# Mutating a nanobody against a DUF2283 protein

The target is a DUF2283 domain-containing protein from Alphaproteobacteria.

Target sequence: MNHPVVKYDAEANAAYIRFSSARVEASQEVSPGVVLDYDAEGHIVGMGVLDARAHLPADVLTKAA

Starting nanobody, numbered sequentially: QVQLQESGGGLVQAGGSLRLSCAASGSISSSQMMGWYRQAPGKEREFVAAISTRDGTKYRDSVKGRFTISRDNAKNTVYLQMNSLKPEDTAVYYCAAINFTPGGITAYWGQGTQVTVSS

The two are predicted to dock like this:
Amino acid sequence: MNHPVVKYDAEANAAYIRFSSARVEASQEVSPGVVLDYDAEGHIVGMGVLDARAHLPADVLTKAA
Amino acid sequence: QVQLQESGGGLVQAGGSLRLSCAASGSISSSQMMGWYRQAPGKEREFVAAISTRDGTKYRDSVKGRFTISRDNAKNTVYLQMNSLKPEDTAVYYCAAINFTPGGITAYWGQGTQVTVSS
């Protein structure tokens, strides 16, 4: 598996972490600026984070492709 | 595909207030996250505030208690009420629409509106 894959938009200061290639069937904002994506079985397969530099460690963000 | 237009900037004395507006048009959905960012000369663009699809709000620490983000979904417009303004708030303010898609991020930007706070 090539996961987790981190995408980071430095200008928007936003990140998306994809934990699995499984298809996203549902999404839920679990706190302001944090969205979880789920597959059909309810497994978390991705996460979107606004204000990424405040909430994610820099080593995670520097690994973003 | 999404067009954003900011307005409401200007020159204001320290301690004053301004209300910024961001009108959205095009293929925008009420489910998109909307935010305000700012950029001062010689500095990187920085996050200011966001309002989520469920009206949850998030603020940069330095503006908490002074700035309030809100939106009117019927008008596809997002507002930033800025109170107790300080000279360090001087910047070009940008509206953004941000969508998390599977495996990525899509961000749309306005052209910016200047806010200048004098002492």

Nothing here is measured in a laboratory: all structures and outcomes are computed predictions.

Step 1. Q: In the starting nanobody's CDR3, Thr101 grazes target Tyr16, while Ile105 rests on target Tyr8, Ala14, Ala15 and Tyr16. Might Thr101Val/Ile105Pro be expected to bind more poorly?

A: No; it is predicted to bind better and becomes the reference, the design on which further mutations are made. Val101 still grazes Tyr16, Pro105 trades Tyr8 for target Lys7, and binder Pro102 shifts from target Val24 to Arg18. Proline may stiffen the loop helpfully, though neither mutation is tested alone.

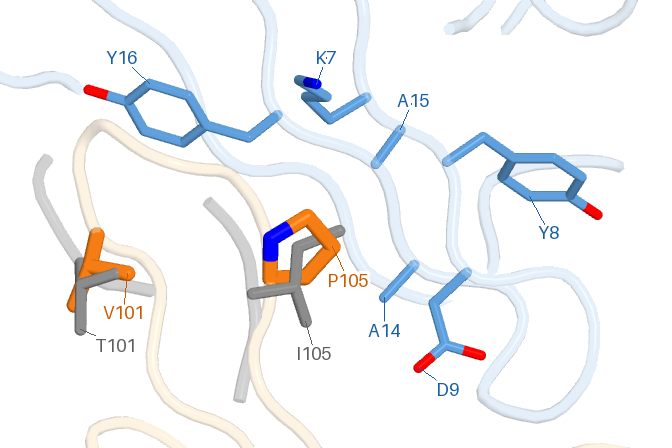
Ile105Pro and Thr101Val near target Lys7, Tyr8 and Tyr16, with old side chains gray, new ones orange and target residues blue. Here and below, any dashes link polar atoms that lie close in one sampled model; the text follows the consensus of the predictions, so the two can differ.

Step 2. Q: Thr57 in CDR2 brushes target Pro32, and Pro102 in CDR3 lies against target Arg18. What happens to binding with Thr57Lys/Pro102Glu?

A: It is predicted to go down, so the reference stands. Lys57 remains marginal, and Glu102 finds no lasting partner, despite a charge complementary to Arg18. Losing proline's packing or rigidity may contribute.

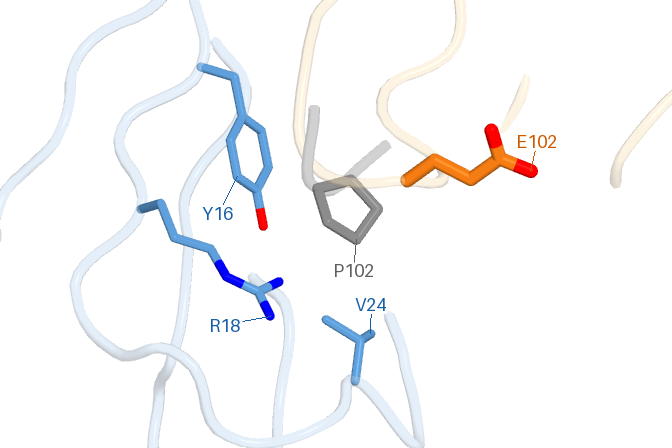
Pro102Glu with target Tyr16, Arg18 and Val24.

Step 3. Q: Gln32 in CDR1 just reaches target Val35, and Ile98 in CDR3 lightly meets target Ala12, Ala14 and Leu50. Is Gln32Trp/Ile98Leu predicted to strengthen or weaken binding?

A: It is predicted to weaken it and is dropped. Trp32 makes no stable contact, and Leu98 loses Ala14. Binder Met33 leaves target Glu29, while binder Pro102 replaces Pro105 against target Tyr16. Either mutation may unsettle the neighboring loops.

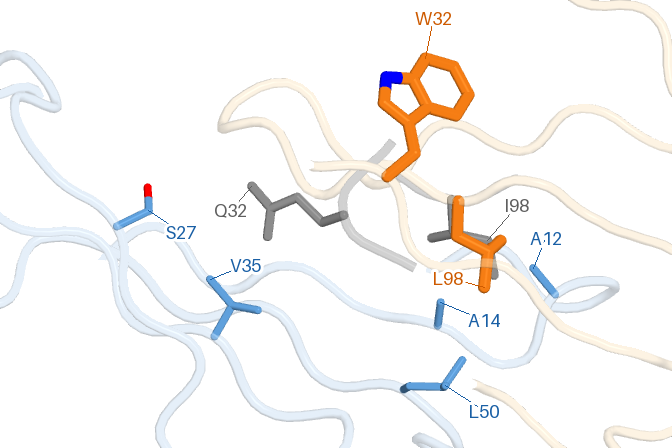
Ile98Leu and Gln32Trp with target Ala12, Ala14, Val35 and Leu50.

Step 4. Q: Lys58 in CDR2 lies against target Pro32 and Asp51 and hydrogen-bonds to target His55. Might Lys58Leu be expected to bind more poorly?

A: No; better binding is expected, and Leu58 joins the reference. It gives up those partners to settle on target Leu50, while binder Met33 loses target Glu29. Pairing two leucines plausibly gains more than polar contacts that must compete with water.

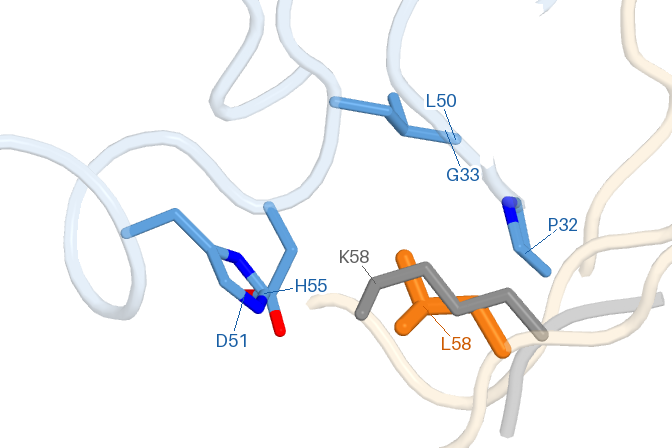
Lys58Leu with target Pro32, Leu50, Asp51 and His55.

Step 5. Q: In CDR2, Arg54 hydrogen-bonds to the backbone of target Glu29, and Gly56 skims target Glu29 and Pro32. What happens to binding with Arg54Thr/Gly56Trp?

A: Predicted binding falls sharply, and the reference stays. Thr54 hydrogen-bonds to Glu29 and Trp56 covers target Glu29 through Pro32, so the contacts do not explain the fall. The loop may need glycine's flexibility or arginine's charge.

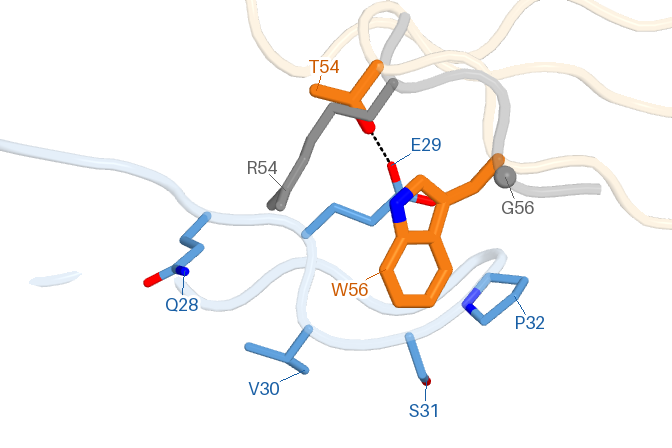
Gly56Trp and Arg54Thr with target Gln28 through Pro32.

Step 6. Q: Ser29 in CDR1 has no lasting contact with the target. Is Ser29Thr predicted to strengthen or weaken binding?

A: It is predicted to weaken it, so serine stays. Thr29 has no partner either, leaving the cause unclear.

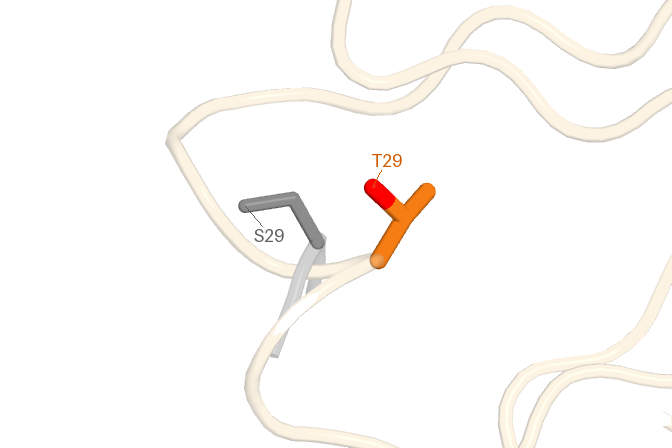
Ser29Thr, with no target residue near enough to draw.

Step 7. Q: Met33 in CDR1 sits against target Gly33 and Leu50. Might Met33Phe be expected to bind more poorly?

A: No; it is expected to bind better and becomes the reference. Phe33 keeps those partners and adds target Glu29 and Val35. Binder Phe100 gains target Ala14 and binder Pro105 gains target Asp9, although framework Phe47 loses Leu50. A broad, rigid ring probably covers the surface around the target's glycine better than a flexible chain does.

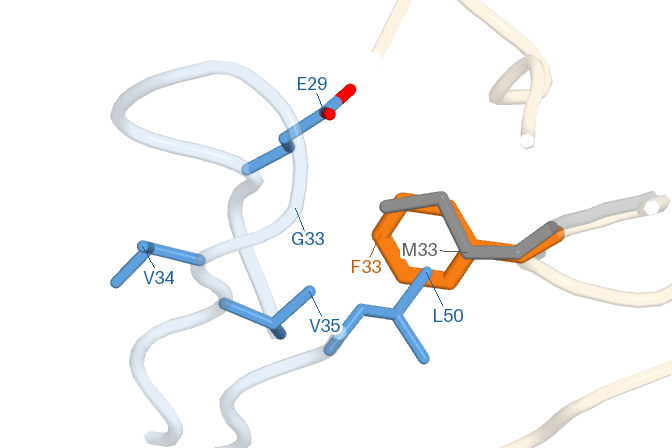
Met33Phe with target Glu29, Gly33, Val35 and Leu50.

Step 8. Q: Pro105 in CDR3 nestles against target Lys7, Asp9, Ala14 and Ala15. What happens to binding with Pro105Tyr?

A: It is predicted to drop steeply, so proline stays. Tyr105 keeps only Asp9 and Ala14, and framework Trp109 loses target Glu11, though binder Leu58 and Pro102 gain target Pro32 and Val24, respectively. The site seems to suit a compact residue that constrains the backbone.

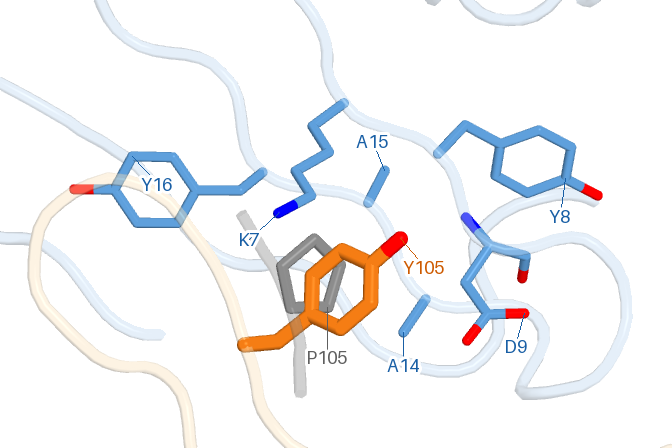
Pro105Tyr with target Lys7, Asp9, Ala14 and Ala15.

Step 9. Q: Binder Gln32 now brushes target Ser27 and Val35, and binder Arg54 only grazes target Glu29. Is Gln32Ile/Arg54Ala predicted to strengthen or weaken binding?

A: It is predicted to weaken it, and neither mutation is kept. Ile32 has no stable partner, while Ala54 still grazes Glu29. Binder Phe100 loses Val35, and binder Pro105 loses target Asp9. The cost may come from shifting CDR3 or from removing a positive charge near Glu29.

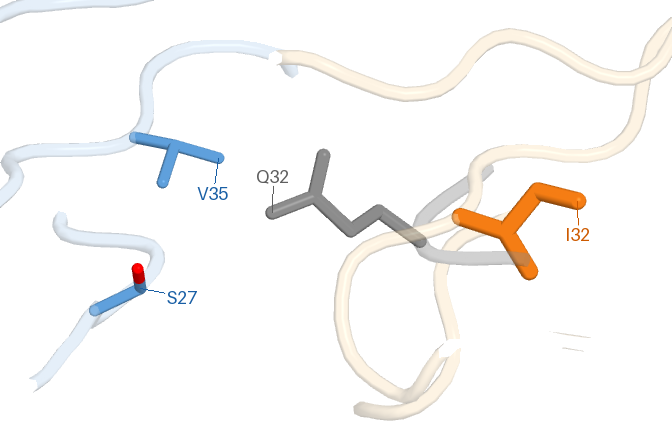
Gln32Ile with target Ser27 and Val35.

Step 10. Q: Ala107 in CDR3 lightly touches target Asp9 and Ala12. Might Ala107Val be expected to bind more poorly?

A: No; predicted binding is similar, and the reference is unchanged. Val107 sits more firmly on Ala12, but this extra packing apparently adds little.

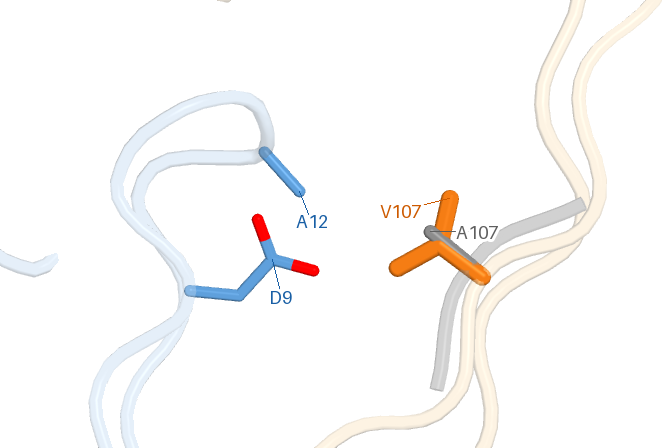
Ala107Val with target Asp9 and Ala12.

Step 11. Q: Binder Thr57 skims target Pro32, and binder Ala107 skims target Asp9 and Ala12. What happens to binding with Thr57Ala/Ala107Val?

A: It is expected to stay put, and the reference is retained. Ala57 still skims Pro32, and Val107 again leans on Ala12. Since Ala107Val alone is neutral, the threonine's hydroxyl and methyl groups appear dispensable.

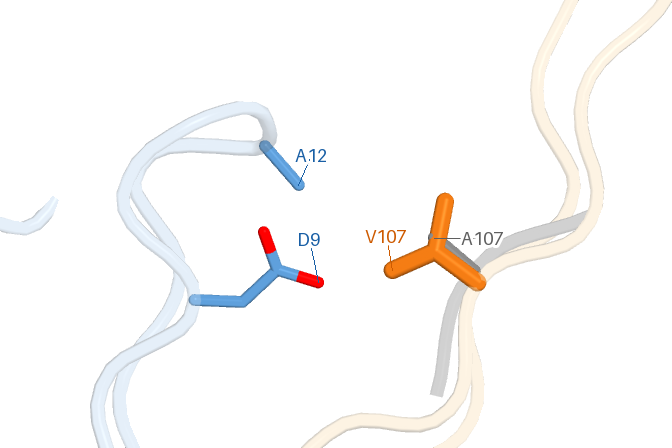
Ala107Val in the double mutant, with target Asp9 and Ala12.

Step 12. Q: Leu58 in CDR2 rests on target Leu50, and Gly104 in CDR3 just reaches target Lys7 and Tyr16. Is Leu58Trp/Gly104Ala predicted to strengthen or weaken binding?

A: It is predicted to weaken it greatly and is discarded. Trp58 leaves Leu50 for target Pro32, Gly33, Asp51 and His55, hydrogen-bonding to Asp51. Ala104 presses on Lys7, and binder Pro102 gains target Val24. Like the earlier lysine, tryptophan misses Leu50, which may matter, but replacing glycine could also strain CDR3.

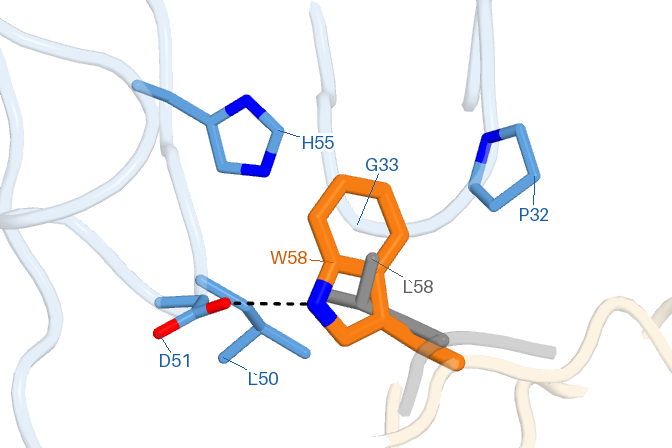
Leu58Trp with target Pro32, Leu50, Asp51 and His55.

Step 13. Q: Asn99 in CDR3 makes no persistent target contact. Might Asn99Ser be expected to bind more poorly?

A: Yes, poorer binding is expected, so asparagine stays. Ser99 also lacks a partner, and the contacts offer no explanation. Asparagine may support the loop from within.

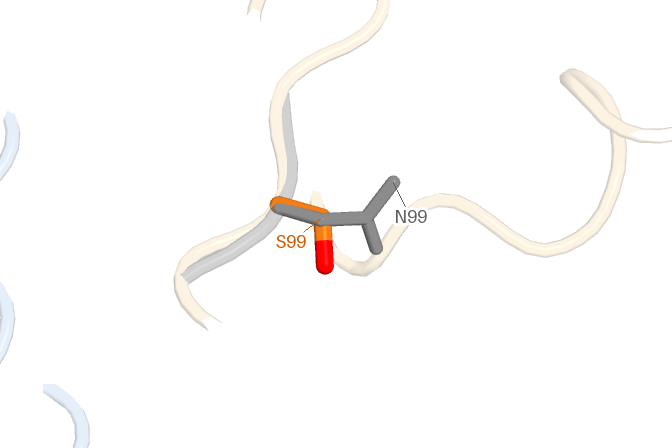
Asn99Ser, with no target residue close enough to show.

Step 14. Q: Phe100 in CDR3 sits among target Ala14, Tyr16, Val35, Gly48, Val49 and Leu50. What happens to binding with Phe100Tyr?

A: Predicted binding goes far down, and phenylalanine stays. Tyr100 hydrogen-bonds to the backbone of Val49 and Leu50 but loses its packing against Val35 and Leu50, and binder Pro105 leaves target Asp9. Fitting a hydroxyl into this largely nonpolar site probably displaces the ring, costing more than the hydrogen bonds return.

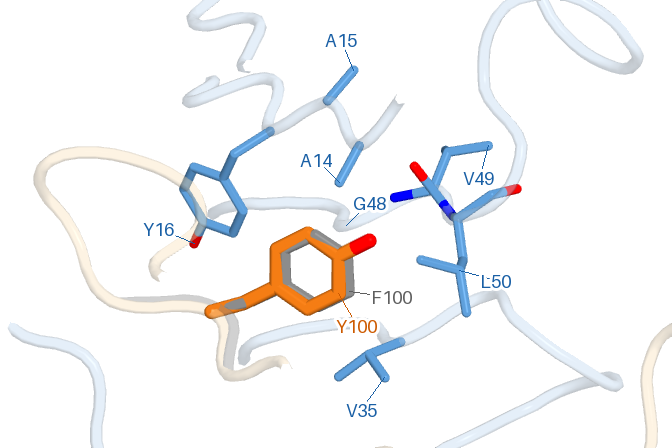
Phe100Tyr with target Ala14, Tyr16, Val35, Val49 and Leu50.

Step 15. Q: Binder Phe33 covers target Glu29, Gly33, Val35 and Leu50. Is Phe33His predicted to strengthen or weaken binding?

A: It is predicted to weaken it and is not kept. His33 retains only Leu50. Binder Phe100 and Pro105 lose target Ala14 and Asp9, respectively, while binder Leu58 gains target Pro32 and His55. The smaller, more polar ring seems unable to cover this patch.

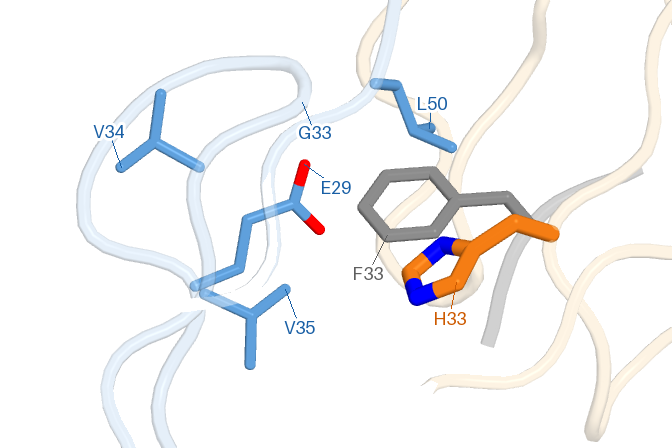
Phe33His with target Glu29, Gly33, Val35 and Leu50.

Step 16. Q: With binder Phe33 again on target Glu29, Gly33, Val35 and Leu50, might Phe33Tyr be expected to bind more poorly?

A: No; predicted binding is similar, and the reference holds. Tyr33 preserves that packing and adds hydrogen bonds to Glu29 and the Gly33 backbone. The six-membered ring probably supplies the benefit, with the new bonds merely repaying the hydroxyl's lost contact with water.

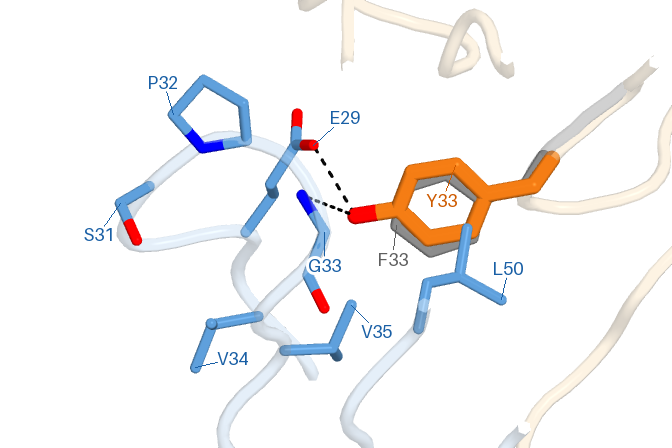
Phe33Tyr with target Glu29, Gly33, Val35 and Leu50.

The best design overall is Met33Phe/Lys58Leu/Thr101Val/Ile105Pro, reached in step 7. It is predicted to bind far better than the start, and its interface is modelled with confidence.

Final sequence: QVQLQESGGGLVQAGGSLRLSCAASGSISSSQFMGWYRQAPGKEREFVAAISTRDGTLYRDSVKGRFTISRDNAKNTVYLQMNSLKPEDTAVYYCAAINFVPGGPTAYWGQGTQVTVSS

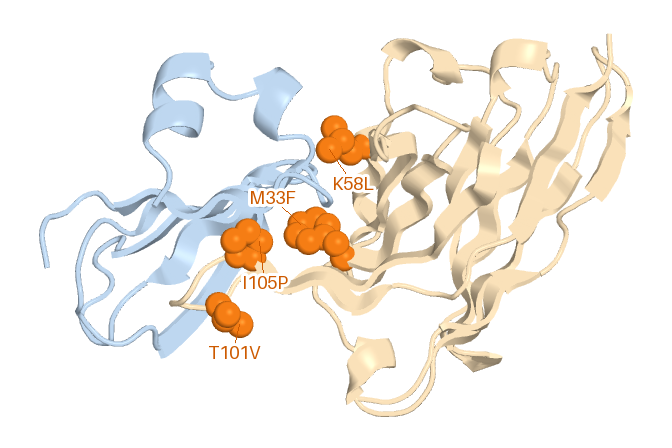
The final complex, with the target pale blue, the binder pale orange and the mutated side chains as orange spheres.

The predictions favor a binder that covers the nonpolar strand surface around target Ala14, Val35 and Leu50. On the binder, that means phenylalanine at 100, phenylalanine or tyrosine at 33, and leucine at 58, with Ile98 also meeting target Leu50. A compact Pro105, introduced together with Val101, suits the surface at target Lys7, Asp9, Ala14 and Ala15, while binder Pro102 rests on target Arg18.

Several binder residues that are never mutated complete the modelled interface. Arg45 forms a salt bridge with target Glu11, Tyr37 and Trp109 hold target Ala12, Phe47 meets target Asp51, and Ser52 hydrogen-bonds to target Glu29.

The predictions tolerate alanine at binder position 57 and valine at 107, but disfavor tyrosine at 100 or 105, histidine at 33, and even the conservative Ser29Thr and Asn99Ser. Tryptophan at 32, 56 or 58 and glutamate at 102 are also suspect, though each appears only alongside another mutation. Overall, well-fitted nonpolar side chains are favored over added bulk or extra hydrogen bonds.